The target is a MarR family protein from Actinomycetota: MNDTKRRRSDRYDRSTMSSATETDTDTDAGDGRPSWTFLTNHAHVLVAIGQDPEMRQRDIADAVGITPGAVTRILAELEASGCVTHERVGRRNRYHINPEVHFRHPLESEVTIGQLIELTDGIID

The starting binder is a nanobody (VHH): QLQLVESGGGLVQAGGSMRLSCAASRNIVYDLVGWHRQAPGKQRELVAKIFGTSTHYADSVKGRFTISRDNTKNTVYLQMNSLKVEDTAVYYCAALDLLQLRLYWGQGTQVTVSS

A model of the two together, with the target as the first chain:
Amino acid sequence: MNDTKRRRSDRYDRSTMSSATETDTDTDAGDGRPSWTFLTNHAHVLVAIGQDPEMRQRDIADAVGITPGAVTRILAELEASGCVTHERVGRRNRYHINPEVHFRHPLESEVTIGQLIELTDGIID
Amino acid sequence: QLQLVESGGGLVQAGGSMRLSCAASRNIVYDLVGWHRQAPGKQRELVAKIFGTSTHYADSVKGRFTISRDNTKNTVYLQMNSLKVEDTAVYYCAALDLLQLRLYWGQGTQVTVSS
Repeated sequence: MNDTKRRRSDRYDRSTMSSATETDTDTDAGDGRPSWTFLTNHAHVLVAIGQDPEMRQRDIADAVGITPGAVTRILAELEASGCVTHERVGRRNRYHINPEVHFRHPLESEVTIGQLIELTDGIID
Repeated sequence: QLQLVESGGGLVQAGGSMRLSCAASRNIVYDLVGWHRQAPGKQRELVAKIFGTSTHYADSVKGRFTISRDNTKNTVYLQMNSLKVEDTAVYYCAALDLLQLRLYWGQGTQVTVSS
């Protein structure tokens, strides 16, 4: 699979097209992702733009291990919920995280997305 | 679990160059990986980190140090140029597994810069 990944995963993303039923069940160790993760891909995208607010969407996709189309959709959902805004800087977007937005799940509603970002920065920094 | 092994440290004269390597026991494509250093009597400080294609450097090393990685070898590098006596420290590799939220450290490698 080349630049234009079919996503196979080789095919991961496969997405392209089609794919149907296999896209969401291909989690074996062969692609390097574990069978489950503590954070959703929305949280992983937030961490990525927290590390680099000007990261290109295709580079976010590679760092998180999802398709560029999924990154686009996740960013749109994060913006629609008020978690993220962006501005255009030259030919790139610069993202701004609203650190005061709370997590949506009732068990997590006391936690803000700013605290998530600080946790990941504090762990490696 | 993840093991990290640093290598490449040693004695170097000021103005010289040195490359450190951090070999991982599994791929680290999805990890946030950093180099830290600790000089005698000082607190450990972040030197550089890499996540995907994004890199970040401490102000004291910008322009002199470059972090990079080779995913086919599961290895992260720190190229250190224009070394100063103040760069003398034990250098540690660290990796944050963002998928499992676990932090791993290497044992460290000594870098000594003599004038």

The site combines helical target residues, including V47, A48, Q51, A63, T120, I123 and I124, with loop residues such as L39, D52 and D125, so it offers both hydrophobic surface and acidic side chains. Numbering is sequential along each chain and follows no antibody scheme. All structures and binding changes are computed, not measured, and reflect how a structure prediction model rates each variant's interface. Each trial makes one mutation in the parent sequence, meaning the best design so far.

What does G34F do in the binder's CDR1? It ranks worse than the parent sequence. The glycine only grazes target I124, and with phenylalanine the model cannot place the binder reliably. There may be too little room here for an aromatic ring, so glycine stays.

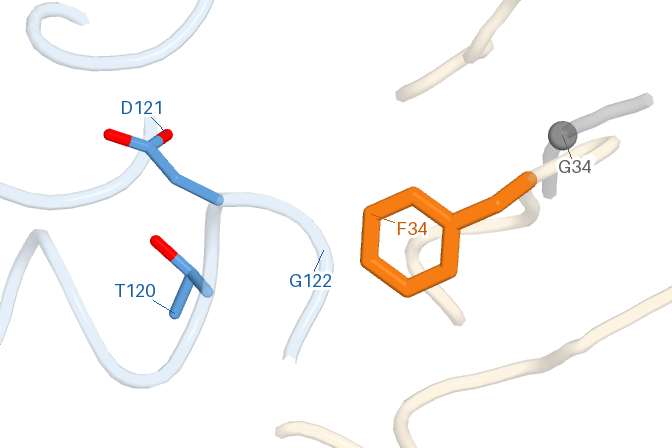
G34F is shown with target T120, D121 and G122, with the old side chain in gray, the new one in orange and target residues in blue. Only one of the repeated predictions is pictured each time, with dashes for its possible hydrogen bonds; the text follows the consensus of the predictions, so the two can differ.

How does K49A, in CDR2, fare? Predicted affinity falls sharply. The lysine forms a hydrogen bond with target Q51 and a salt bridge with target D125. Alanine's methyl group can do neither, which probably explains why the variant has no dependable binding pose.

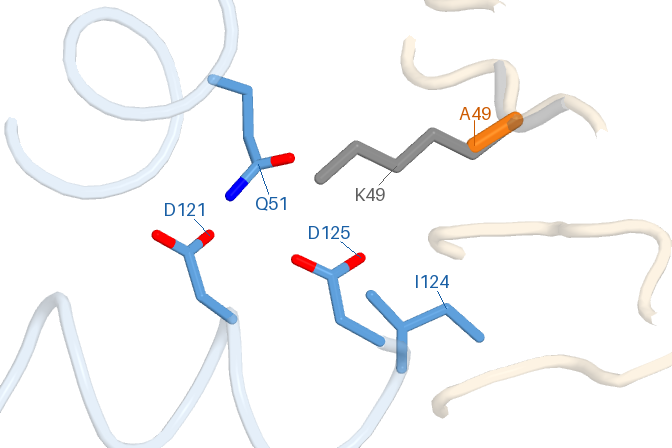
K49A is laid onto the parent's pose beside target Q51, D121, I124 and D125.

What follows from F51P in the same loop? The variant ranks far worse. Phenylalanine rests against target A48, Q51 and A63, whereas the proline variant's placement is uncertain. Losing the broad aromatic surface is a likely cause, and proline may also distort the backbone.

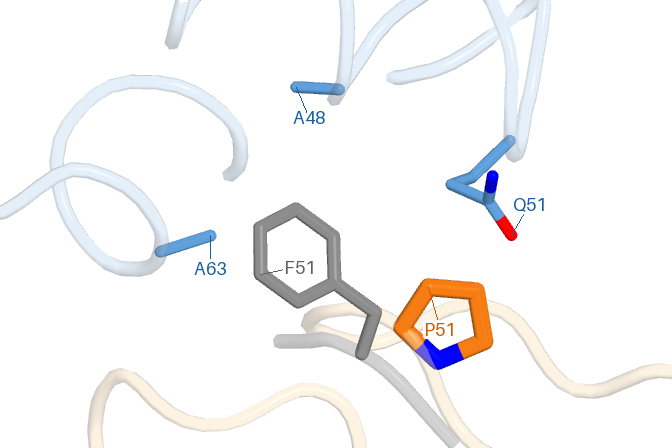
F51P is overlaid on the parent's pose with target A48, Q51 and A63.

Does the CDR1 mutation L32V change the prediction? It ranks better and becomes the parent sequence. Valine touches target Q51 and I124 just as leucine does, but the binder settles differently. Binder Y30 leaves target V64 and G65 for M55 and D62, hydrogen bonding to the latter, while binder K49 loses its hydrogen bond to target Q51. The shorter side chain may allow a better overall fit, though no single contact accounts for the gain.

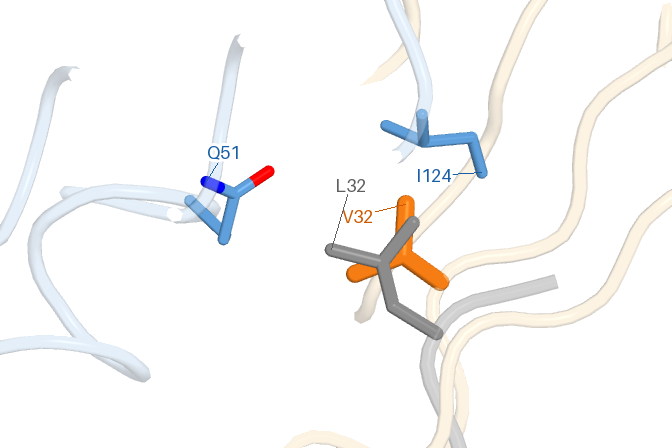
L32V is shown with target Q51 and I124.

What is the effect of T53S in CDR2? Predicted affinity is about the same, and threonine is retained. Both residues hydrogen bond to target D52 through backbone and side chain, suggesting that threonine's extra methyl group contributes little.

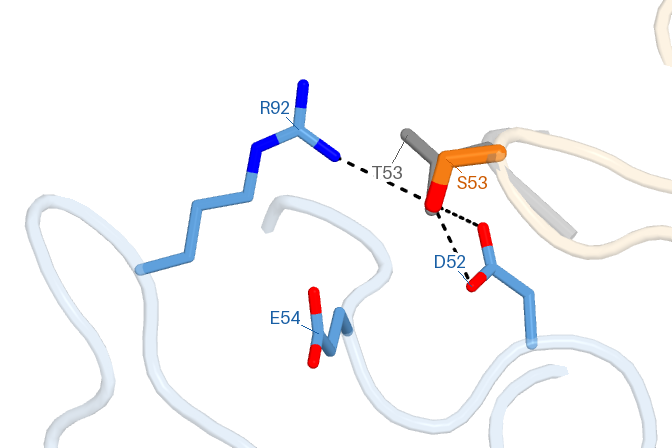
T53S appears with target D52, E54 and R92.

Is Q100K, in CDR3, expected to help or hurt? It is expected to hurt. Glutamine hydrogen bonds to the backbone of target G32 and lies against target P34, while lysine merely brushes G32. Contacts also disappear between binder L98 and target Q51, and between binder L101 and target T120. The neutral amide may help seat this loop in a way the charged amine does not.

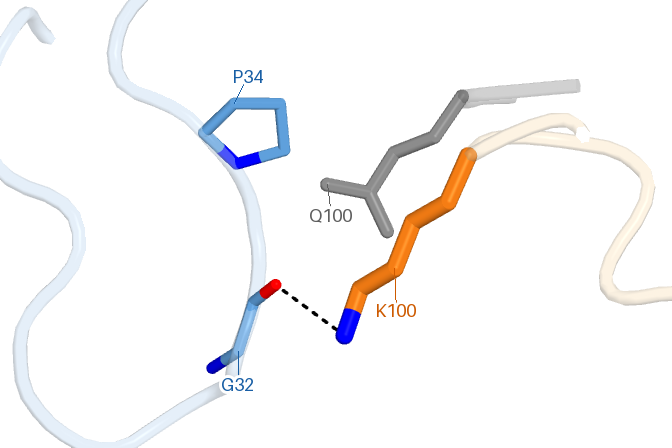
Q100K is drawn with target G32 and P34.

How does L96F, also in CDR3, compare with the parent sequence? It underperforms in silico. Leucine sits against target I123 and I124, and phenylalanine against T120 and I123. Binder A94 gains contact with target I124, but binder L101 loses target T120, and the hydrogen bonds from binder Y30 and S54 to target D62 and D52 break. The larger ring seems to fit only by disturbing other parts of the interface.

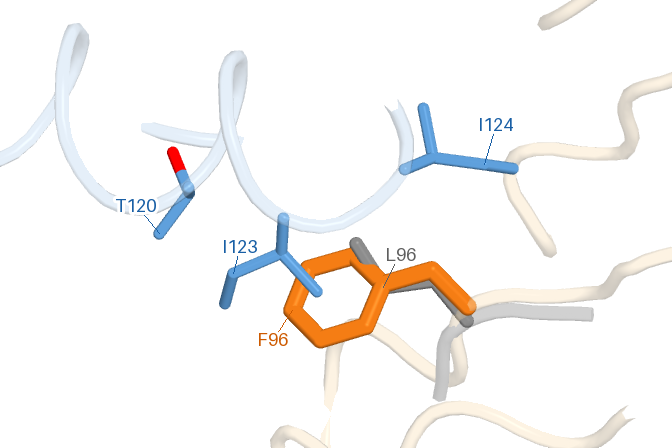
L96F is shown beside target T120, I123 and I124.

What happens when L101V shortens a CDR3 side chain? Predicted affinity decreases steeply. Leucine contacts target T120 and I123, and the valine variant yields no trustworthy pose. Valine is still hydrophobic, but it branches closer to the backbone and may not reach this helical surface.

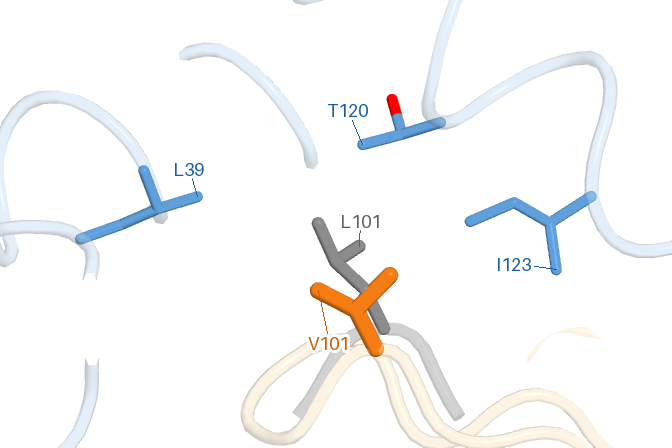
L101V appears with target L39, T120 and I123.

What comes of adding a negative charge to CDR2 with T53D? The ranking is essentially unchanged, so the parent sequence keeps threonine. Aspartate preserves the backbone hydrogen bond to target D52 and trades the side-chain one for a salt bridge with target R92. The gain and loss may cancel, or this side chain may simply matter little, as the serine variant also allows.

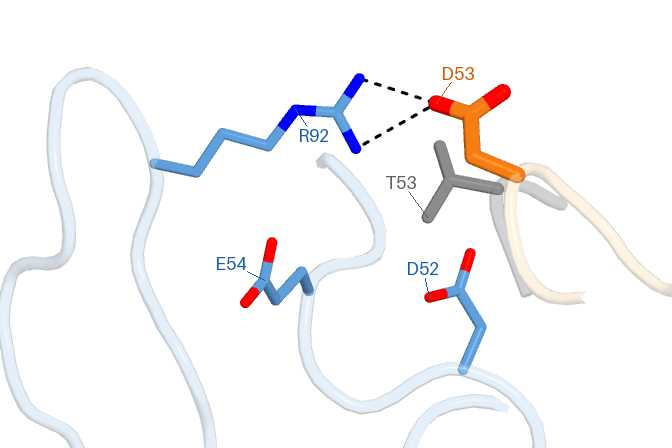
T53D is drawn with target D52, E54 and R92.

Where does the CDR2 mutation K49H rank? It ranks far worse than the parent sequence. In this parent, lysine forms salt bridges with target D121 and D125, and with histidine the model finds no convincing arrangement. Histidine is shorter and mostly uncharged at neutral pH. Together with the alanine result, this points to a need for a long, positively charged side chain.

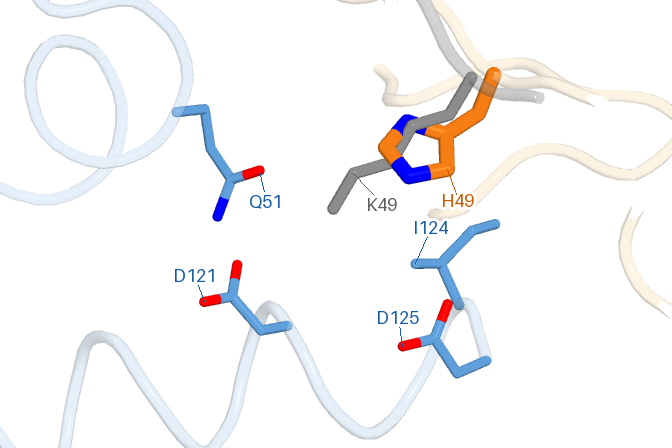
K49H is shown with target Q51, D121, I124 and D125.

How does the design respond to G52N in CDR2? Predicted affinity rises sharply, and the mutation joins L32V in the parent sequence. Glycine scarcely reaches target D52, whereas asparagine hydrogen bonds to it and leans on target M55. These additions apparently outweigh the hydrogen bonds lost between binder Y30 and target D62 and between binder S54 and target D52.

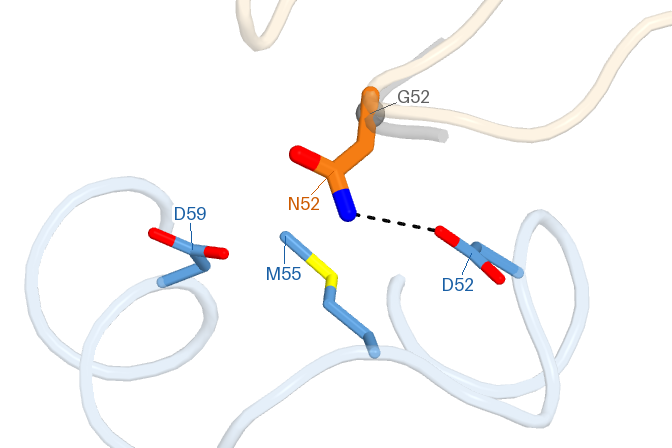
G52N appears beside target D52, M55 and D59.

What does L99A do in CDR3? It underperforms in silico by a wide margin. Leucine nestles against target H44 and V64, while alanine only skims target T37 and H44. The neighboring binder L98 also loses contact with target Q51. A methyl group is probably too small to cover this patch.

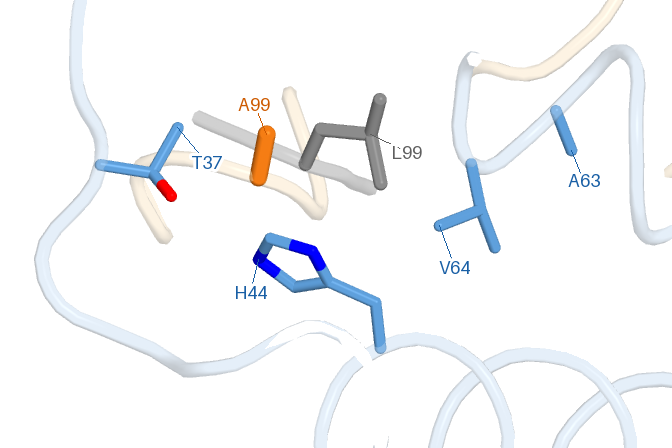
L99A is drawn with target T37, H44, A63 and V64.

What about L98Y, one position earlier? The mutation is expected to hurt greatly. Leucine touches target V47 and Q51, and tyrosine spreads across H44, V47, A48 and A63. However, binder V32 loses target Q51, and binder K49 loses its salt bridge to target D121. The bulky ring may push these partners apart, so broader local contact need not improve the interface.

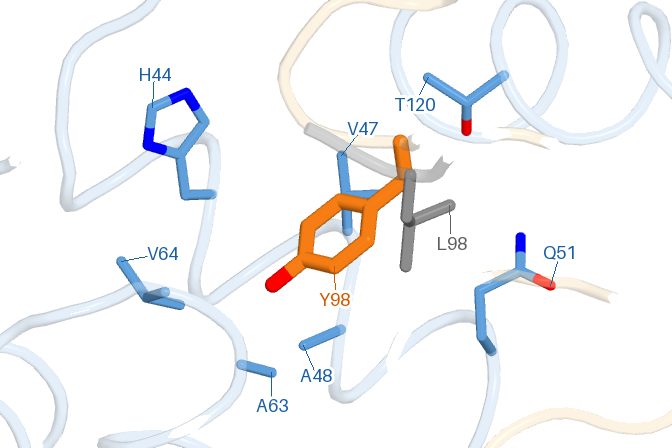
L98Y is shown among target H44, V47, A48, Q51, A63, V64 and T120.

Does it matter if N52Q lengthens the CDR2 amide by one carbon? Predicted affinity decreases, and asparagine stays. Glutamine touches target D52 and M55 but lacks asparagine's hydrogen bond to D52. Binder S54 regains its own bond to that aspartate, and binder Y30 switches its hydrogen bond from target D59 to D62. Asparagine seems to have the length that suits this spot, reaching farther than glycine without overshooting.

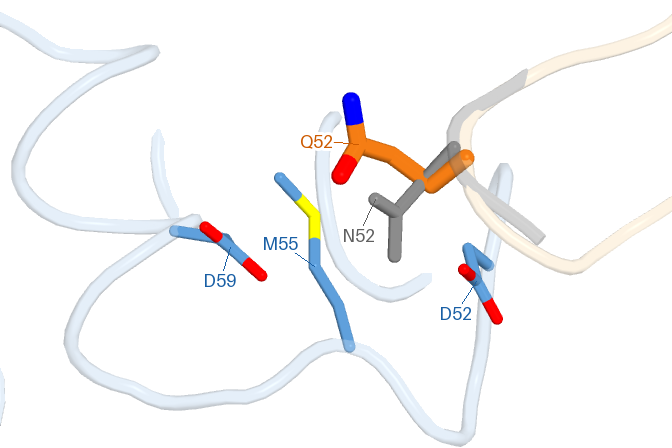
N52Q appears with target D52, M55 and D59.

How does F51K fare in CDR2? It ranks far worse. Phenylalanine now covers target A48, Q51, D52 and M55, and the lysine variant cannot be positioned with any certainty. Since neither proline nor lysine substitutes for it, the flat, nonpolar ring is probably what counts, even with an acidic target residue nearby.

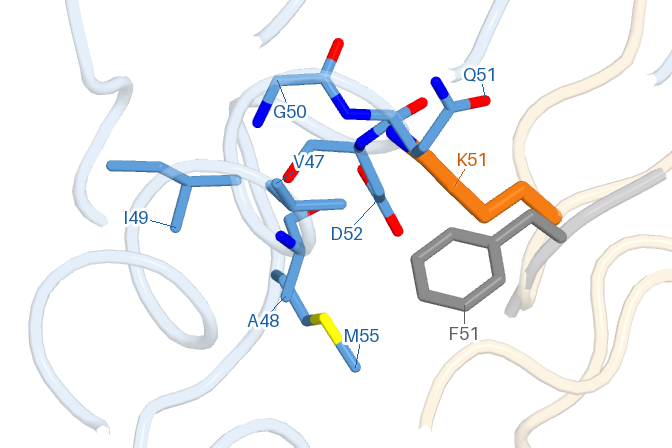
F51K is laid onto the parent's pose with target residues including A48, Q51, D52 and M55.

What results when Y30G removes a CDR1 side chain? The variant outperforms the parent sequence in silico and is carried forward. Tyrosine contacts target M55, D59, D62 and A63 and hydrogen bonds to D59, while glycine makes only glancing contact with A63. Elsewhere, binder L96 gains target T120 and binder L101 loses target I123. These contacts do not explain the improvement, though a more flexible loop might let the binder settle more comfortably.

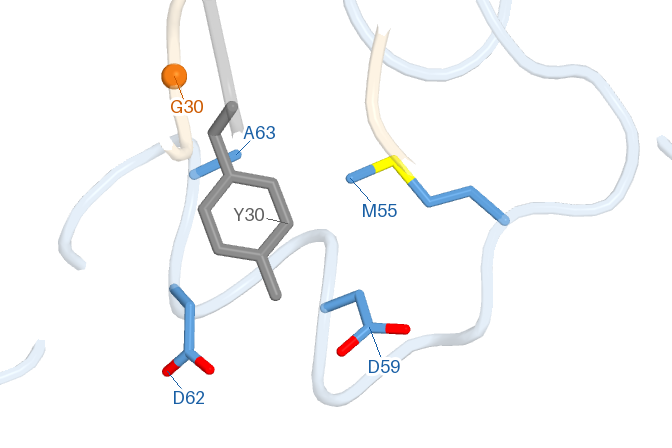
Y30G is drawn with target M55, D59, D62 and A63.

The best design of the series carries Y30G, L32V and G52N, has a confidently predicted interface and ranks far better than the start: QLQLVESGGGLVQAGGSMRLSCAASRNIVGDVVGWHRQAPGKQRELVAKIFNTSTHYADSVKGRFTISRDNTKNTVYLQMNSLKVEDTAVYYCAALDLLQLRLYWGQGTQVTVSS

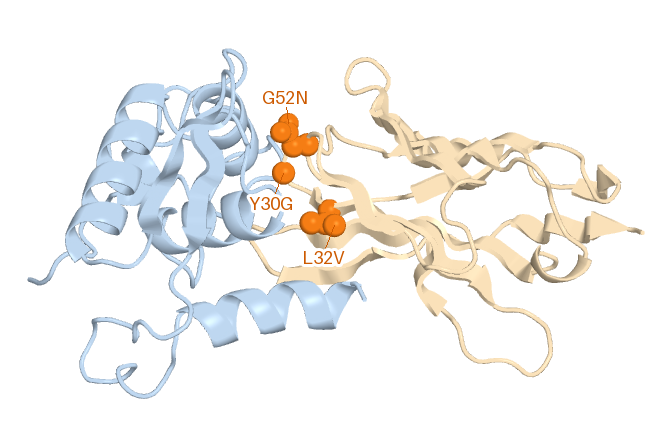
The whole final complex shows the target in pale blue and the binder in pale orange, with side chains that differ from the start as orange spheres.

Against this target, the predictions favor a CDR2 that combines charge, an aromatic ring and a short amide. Binder K49 pairs with target D121 and D125, F51 covers the surface around target A48 and Q51, and N52 hydrogen bonds to target D52 while touching M55. Binder position 53 is more forgiving, with threonine, serine and aspartate ranking about equally.

In CDR3, the predictions favor leucines against the largely hydrophobic parts of the site: L96 on target T120, I123 and I124, L98 on target V47 and Q51, L99 on target H44 and V64, and L101 on target L39 and T120. Glutamine is preferred to lysine at binder position 100. CDR1 ranks best with the small residues G30, V32 and G34. Binder H36, L46, S54 and L103 also contact the target, but no trial tests them.

The changes to avoid, according to the model, are removing the binder's positive charge at 49 or its ring at 51, lengthening the amide at 52, shortening the leucines at 99 or 101, and placing aromatic bulk at 34, 96 or 98.